The target is SsrA-binding protein from Metamycoplasmataceae, which works with tmRNA to rescue stalled bacterial ribosomes. The site has two parts: a C-terminal helix bearing both charged and hydrophobic side chains, and a patch of loops.

Target sequence: MPKLIQKNKIVNFDYQIIEKYECGISLMGWEVKSIRAQNVNLKGSFASFKNGELFLSNMHISLYMAVKGDELRARKLLMHKNQLKRIELKQKQQGYTLVPLSIYWNERSKIKIELVLAKGKNKADKRQSEKEKEIDKKIKLYIK

Starting minibinder, 86 residues: DEEIREELKRLLQEFIKRKAKNSKKYRALRIVFVYSVEKDFEDAKAEAVKARDNEVRARVWMLIYVYAEDPNIQESGRRIALRALQ

Predicted complex (target, then binder):
Amino acid sequence: MPKLIQKNKIVNFDYQIIEKYECGISLMGWEVKSIRAQNVNLKGSFASFKNGELFLSNMHISLYMAVKGDELRARKLLMHKNQLKRIELKQKQQGYTLVPLSIYWNERSKIKIELVLAKGKNKADKRQSEKEKEIDKKIKLYIK
Amino acid sequence: DEEIREELKRLLQEFIKRKAKNSKKYRALRIVFVYSVEKDFEDAKAEAVKARDNEVRARVWMLIYVYAEDPNIQESGRRIALRALQ
Repeated sequence: MPKLIQKNKIVNFDYQIIEKYECGISLMGWEVKSIRAQNVNLKGSFASFKNGELFLSNMHISLYMAVKGDELRARKLLMHKNQLKRIELKQKQQGYTLVPLSIYWNERSKIKIELVLAKGKNKADKRQSEKEKEIDKKIKLYIK
Repeated sequence: DEEIREELKRLLQEFIKRKAKNSKKYRALRIVFVYSVEKDFEDAKAEAVKARDNEVRARVWMLIYVYAEDPNIQESGRRIALRALQ
């Protein structure tokens, strides 16, 4: 049975979801171990194309113990090539954003990314401005 | 070293007070600072990964390093900040 690792809940608040896809993801052994320990953060991550290939950027996987590695490296997303071409065209033509909605174990015990093609909401811009005002007030409180 | 973290904390606070206030360039730094003081490191990291300017990236992860109490979060902040300075 599929098992959720983490859901990026803010995606539904910040974006209008156009399409959803299941992707594989190319991971190193230490990254799989860290993800099994829940040491992953999808917040702030996004996907972009490089030379016709799709990469997930800014996903943070914390190192497990004293293992050497790059916690923020870009990671290749695995999908059928014809689907990748369609998504790239839609992104370029419509200005859509590719963001991960969730990371999970599928029924075959493989780590998968639920990727969404999404459009930003006008309402999210107003909420962001309000959050920034709150941050500035707190800075005044925390720094004298 | 704890003495180093305390000195870095002081320097980062002074930088925010003098140079990051009202700065569009340092928006991420102000946000990460507040989250780090409040010990909201999931949200601090989520904002820190958005920083693309190496100067800003180094400072936001250094904030996580100096305010984190969990050694694993401290070490992640230190490593990522140092890499951004290369």

At the outset, binder helices 1 and 2 lie against the target's C-terminal stretch from Glu132 to Lys144, while helices 3 to 5 meet the loops around target Asn41, His60 and Glu71. Every structure and binding outcome here comes from computation, with no experiment behind it. Each mutant is made from, and compared with, the current lead, meaning the best design so far.

What does Glu42→Asp/Lys45→Ile do to the starting binder?

The mutant is predicted to bind far better and becomes the current lead. In helix 3, the shorter Asp42 keeps a backbone hydrogen bond to target Asn41 but gives up glutamate's side-chain bond. Lys45 only grazes the loops, whereas Ile45 rests against target His60, which also gains a hydrogen bond from binder Ser76. Hydrophobic cover for the histidine ring may explain the gain, though the two swaps act together here.

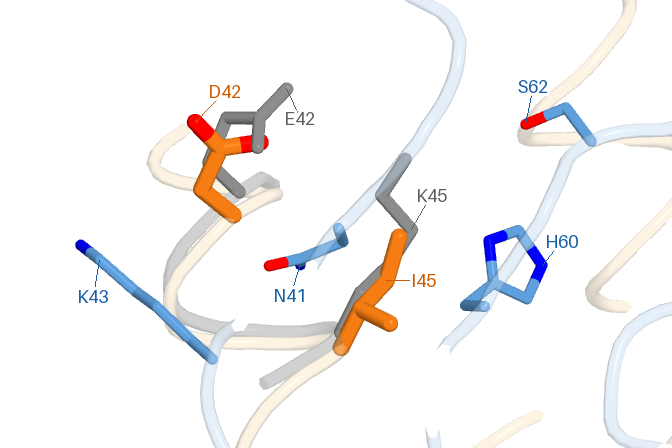
Lys45→Ile and Glu42→Asp, with old side chains in gray, new ones in orange, and target Asn41, Lys43, His60 and Ser62 in blue. Dashes in these pictures mark polar contacts in a single prediction; the description keeps to bonds found in a majority of the models.

How does Arg27→Asn/Asn72→Tyr fare?

The modelled interaction gets much weaker. Arg27 in helix 2 forms a salt bridge with target Glu132, which a short, neutral asparagine cannot reproduce. Tyr72 in helix 5 merely brushes the loops despite its bulk, and binder Val49 loses its backbone hydrogen bond to target Asn58. The missing charge pair is a plausible cause, but the tyrosine may also disturb the fit.

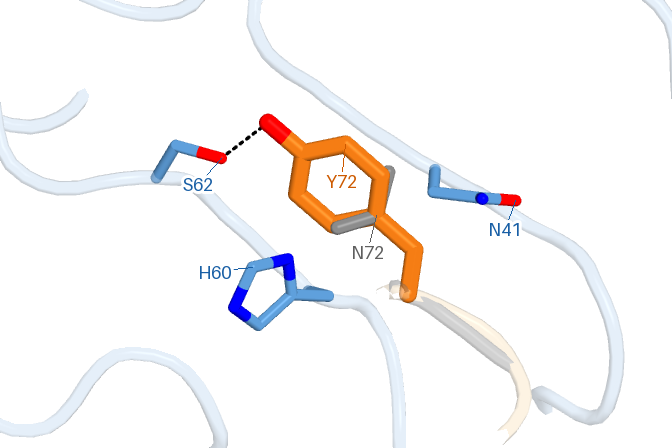
Asn72→Tyr near target Asn41, His60 and Ser62, with the old binder overlaid on the new pose.

What follows from Phe33→Trp/Arg57→Val?

Predicted affinity decreases sharply, and the mutant cannot be placed reliably on the target. In the current lead, Phe33 of helix 2 nestles among target Ile139, Tyr142 and Ile143, while Arg57 of helix 4 hardly reaches target Leu72. Tryptophan's larger ring may not fit that hydrophobic patch, or the branched valine may unsettle its helix.

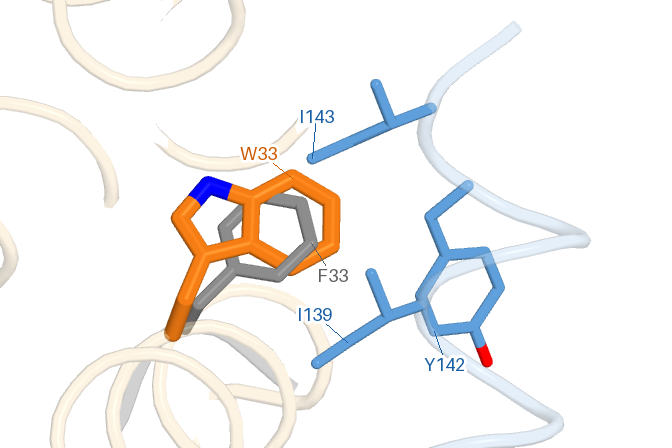
Phe33→Trp overlaid on the earlier pose, beside target Ile139, Tyr142 and Ile143.

What about Arg27→Tyr/Glu38→Met/Asp42→Lys?

This mutant is predicted to bind far worse, with no dependable bound arrangement. The helix 2 swaps remove the charges that pair Arg27 with target Glu132 and Glu38 with target Lys138. Lys42 would also bring a positive charge near target Lys43. Poorer charge matching at both parts of the site is a reasonable guess.

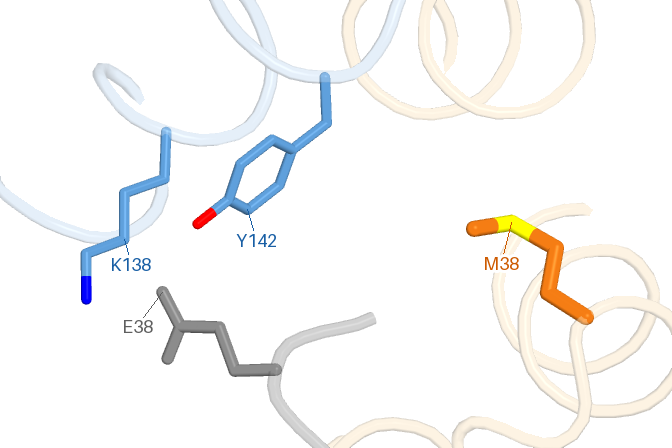
Glu38→Met overlaid on the earlier pose, with target Lys138 and Tyr142.

How does the binder respond to Glu38→Ala/Val49→His/Lys50→Thr?

Its modelled interaction gets far weaker, leaving its position uncertain. Alanine can offer neither Glu38's salt bridge to target Lys138 nor its hydrogen bond to Tyr142. In helix 3, Val49 sits against target Asn58 and Leu72, where a larger, more polar histidine may fit badly. Lys50 has little contact to lose, although threonine is less suited to a helix.

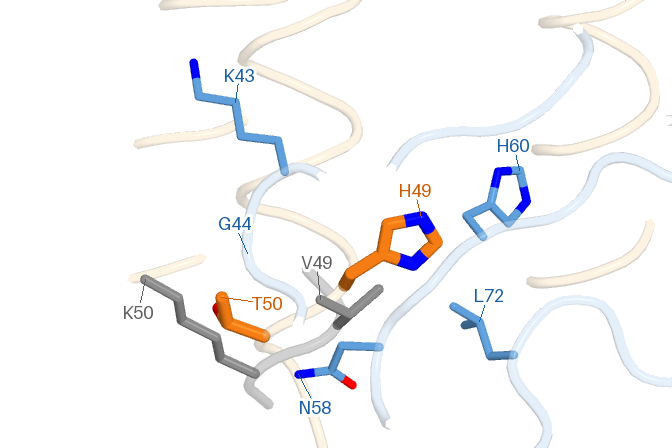
Val49→His and Lys50→Thr with target Lys43, Gly44, Asn58, His60 and Leu72.

What happens with Arg30→Leu/Asp42→Arg?

A large decrease in predicted affinity follows, and no trustworthy complex emerges. Arg30 in helix 2 pairs with target Asp136 while lying against Ile139, and leucine could supply only the hydrophobic part of that role. Arg42 might also be repelled by target Lys43, so either swap could be responsible.

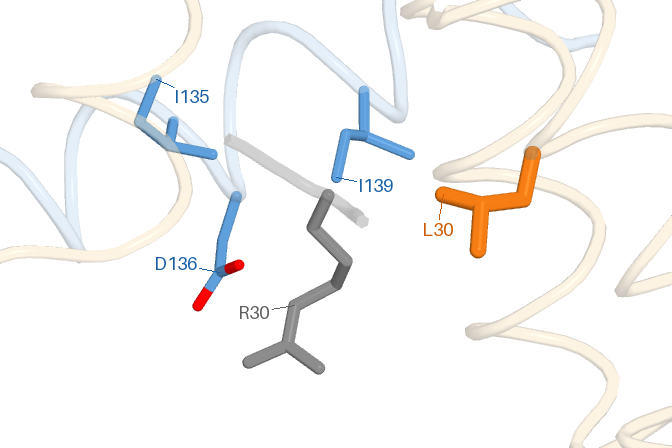
Arg30→Leu overlaid on the earlier pose, near target Ile135, Asp136 and Ile139.

What is the effect of Ala46→Gly/Val60→Ser?

Predicted affinity increases, and both swaps join the current lead. Ala46 in helix 3 presses on target Lys43, whereas glycine only skims that loop. Binder Val49 and Lys50 now settle against target Gly44, suggesting that losing the methyl group lets the helix approach more closely. Position 60 in helix 4 makes no lasting target contact with either side chain, but an indirect contribution remains possible.

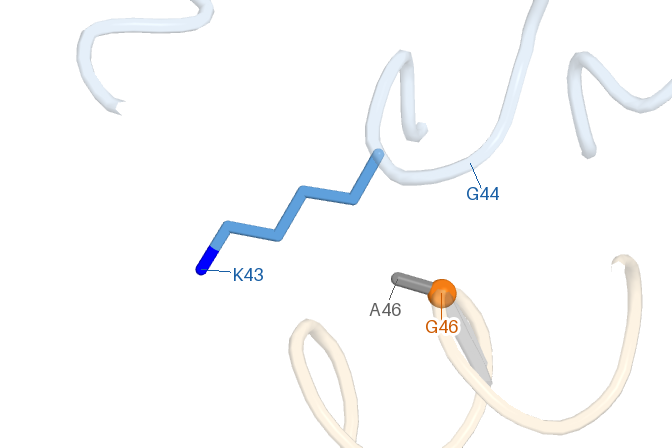
Ala46→Gly beside target Lys43 and Gly44.

How does Gln13→Met/Glu38→Met compare?

It is predicted to bind worse. Met38 still lies against target Lys138 and Tyr142 but lacks glutamate's salt bridge and hydrogen bond, which suggests that packing alone is a poor substitute. In helix 1, Met13 loses glutamine's faint contact with target Ile143, and binder Lys21 takes over from Lys17 at target Ile143 and Lys144. That rearrangement may matter too.

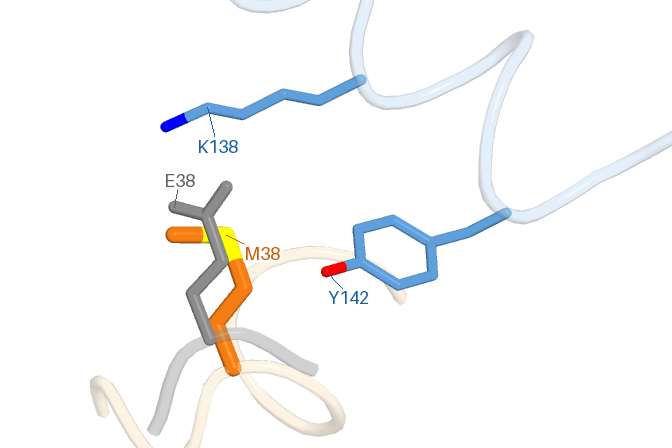
Glu38→Met beside target Lys138 and Tyr142.

What comes of Val37→Ser/Asp42→Gln?

The modelled interaction gets much weaker, and the binder finds no convincing placement. Val37 in helix 2 gives the ring of target Tyr142 a nonpolar surface that small, polar serine would largely remove. Gln42 could in principle keep the backbone bond to target Asn41, but it takes away a negative charge near target Lys43.

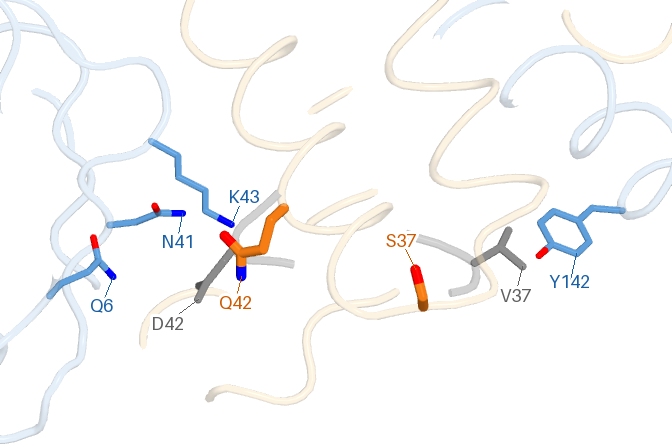
Asp42→Gln and Val37→Ser overlaid on the earlier pose, with target Gln6, Asn41, Lys43 and Tyr142.

And Trp61→Tyr/Ile73→Gln/Ile80→Arg?

Predicted affinity decreases greatly, with the bound geometry unresolved. In the current lead, Trp61 of helix 4 contacts target His60 and Leu72, Ile80 of helix 5 contacts target Glu71 and Leu72, and Ile73 lies at the fringe. A smaller ring and a charged arginine may strip the hydrophobic cover from Leu72, though no single swap can be blamed.

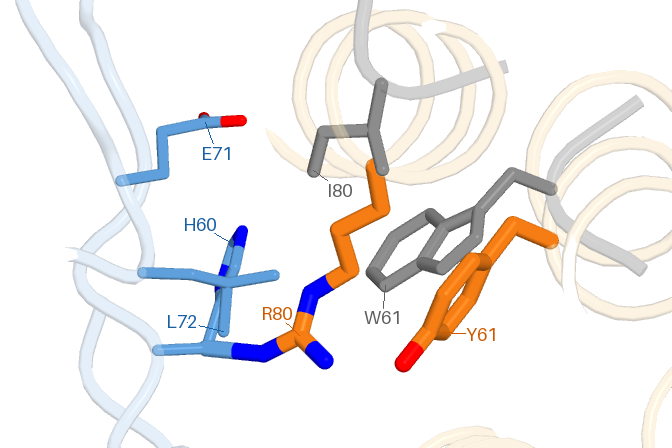
Ile80→Arg and Trp61→Tyr with target His60, Glu71 and Leu72.

What does Lys17→Gln/Gly46→Ala do?

The mutant is predicted to bind far worse and has no reliable docking position. Lys17 in helix 1 lies along target Ile143 and hydrogen-bonds to the backbone of Lys144, a reach that glutamine may lack. Ala46 restores the methyl group beside target Lys43. Earlier leads dock with that alanine, so its return alone seems unlikely to explain so large a loss.

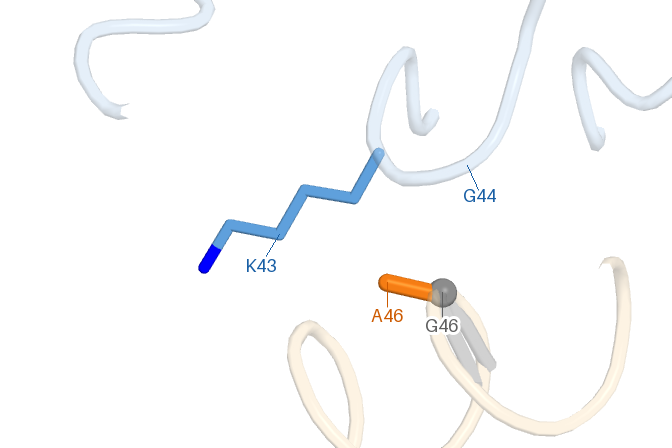
Gly46→Ala overlaid on the earlier pose, next to target Lys43 and Gly44.

How does Val37→Leu/Asp42→His/Ile45→Asn turn out?

Here the modelled interaction gets far weaker, and the new contacts cannot be read with confidence. Asn45 replaces the hydrophobic side chain against target His60, and His42 removes the acid near target Lys43. Leu37 stays nonpolar but would present a different shape to target Tyr142. Any of these might contribute.

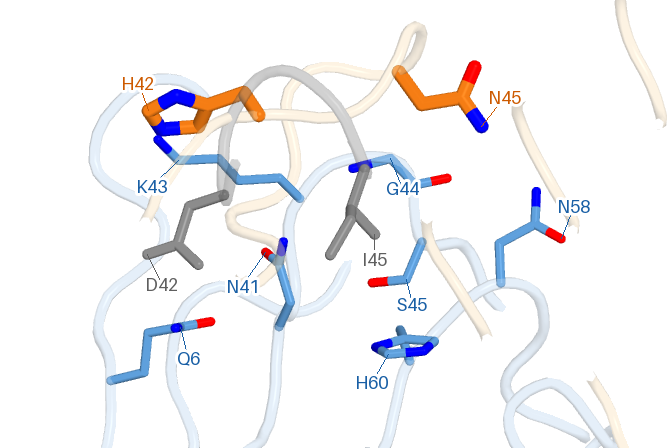
Asp42→His and Ile45→Asn overlaid on the earlier pose, among target Gln6, Asn41, Lys43, Gly44, Ser45, Asn58 and His60.

What is the result of Gln13→Arg/Glu38→Asp?

Predicted affinity decreases steeply. Arg13 gains a hydrogen bond to the backbone of target Tyr142, and Asp38 keeps the salt bridge to Lys138 and the hydrogen bond to Tyr142. However, the shorter acid no longer packs along Lys138, and binder Arg30 loses its salt bridge with target Asp136. Helix 2 may shift to accommodate the swaps, though the contacts only partly explain a drop this large.

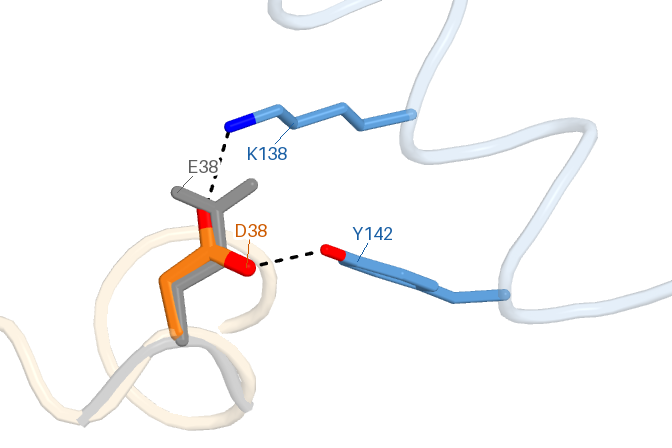
Glu38→Asp near target Lys138 and Tyr142, with the old binder overlaid on the new pose.

Where does Val34→Thr/Arg79→His leave the design?

It is predicted to bind much worse, without a well-defined complex. Val34 in helix 2 is tucked against target Ile135, Lys138 and Ile139, where threonine would put a hydroxyl into largely nonpolar surroundings. Arg79 in helix 5 rests on target Leu63 and pairs with Glu71. Histidine, shorter and mostly neutral, would probably lose that salt bridge.

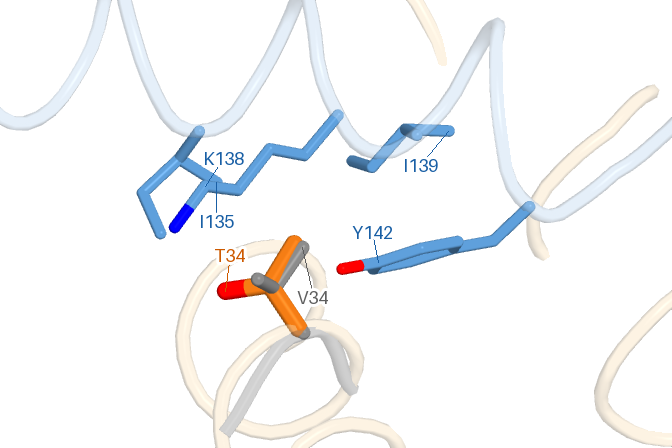
Val34→Thr overlaid on the earlier pose, with target Ile135, Lys138, Ile139 and Tyr142.

What about Ile16→Leu/Asp42→Glu?

Predicted affinity is essentially unchanged, so the current lead stays. Leu16 in helix 1 meets target Ile143 as isoleucine does, and Glu42 keeps the backbone bond to target Asn41. Either acid seems acceptable at position 42, which hints, without proving it, that the earlier gain from Glu42→Asp/Lys45→Ile owes more to the isoleucine.

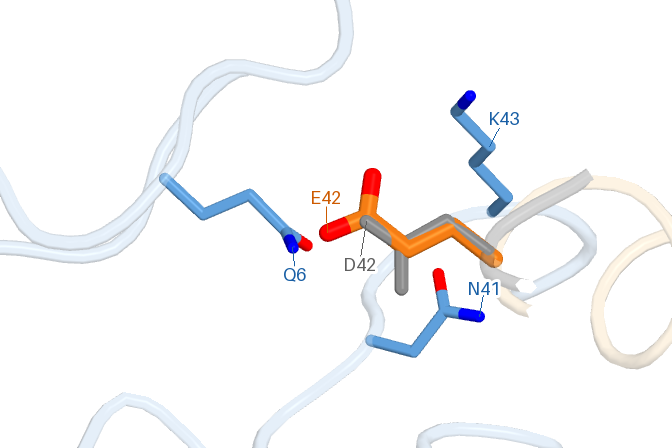
Asp42→Glu with target Gln6, Asn41 and Lys43.

How does Tyr26→Phe/Asn72→Val/Ile73→Lys fare?

The modelled interaction gets stronger, making this mutant the current lead. Binder position 26, in a loop, has no persistent target contact before or after. In helix 5, Val72 only brushes the target's loops, and Lys73 loses isoleucine's light contact with them. Elsewhere, binder Ile45 gains packing against target Asn41, while Ser76 loses its hydrogen bond to target His60. These contacts do not clearly explain the improvement.

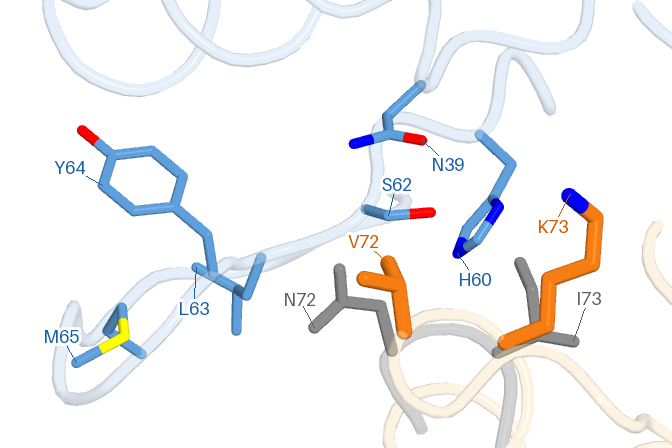
Asn72→Val and Ile73→Lys with target Asn39, His60, Ser62, Leu63, Tyr64 and Met65.

Which design comes out best overall?

It is the one carrying Tyr26→Phe/Glu42→Asp/Lys45→Ile/Ala46→Gly/Val60→Ser/Asn72→Val/Ile73→Lys. It is predicted to bind far better than the start, and its interface is modelled with confidence.

Final sequence: DEEIREELKRLLQEFIKRKAKNSKKFRALRIVFVYSVEKDFDDAIGEAVKARDNEVRARSWMLIYVYAEDPVKQESGRRIALRALQ

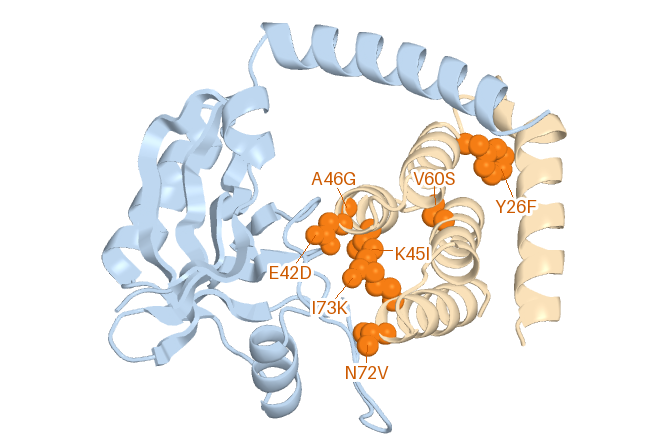
The whole final complex, with the target pale blue, the binder pale orange, and side chains that differ from the start as orange spheres.

What does this target want from a binder?

Along the target's C-terminal helix, the predictions favor a closely fitted hydrophobic strip: binder Phe33, Val34 and Val37, with isoleucine or leucine at 16, covering target Ile135, Ile139, Tyr142 and Ile143. Long charged side chains border it, pairing binder Arg27, Arg30 and Glu38 with target Glu132, Asp136 and Lys138 respectively, while binder Lys17 reaches the target's terminal backbone.

At the loops, they favor an acid at binder position 42, isoleucine at 45 against target His60, and glycine at 46 beside target Lys43 and Gly44. Binder Val49 and Ile80 supply nonpolar cover for target Leu72, Trp61 lays a broad ring against target His60, and Arg79 pairs with target Glu71.

Because every mutant combines swaps, these preferences remain inferences. The predictions argue against removing or shortening the salt-bridging side chains, enlarging Phe33, giving up the negative charge at 42, and putting polar groups into the hydrophobic contacts.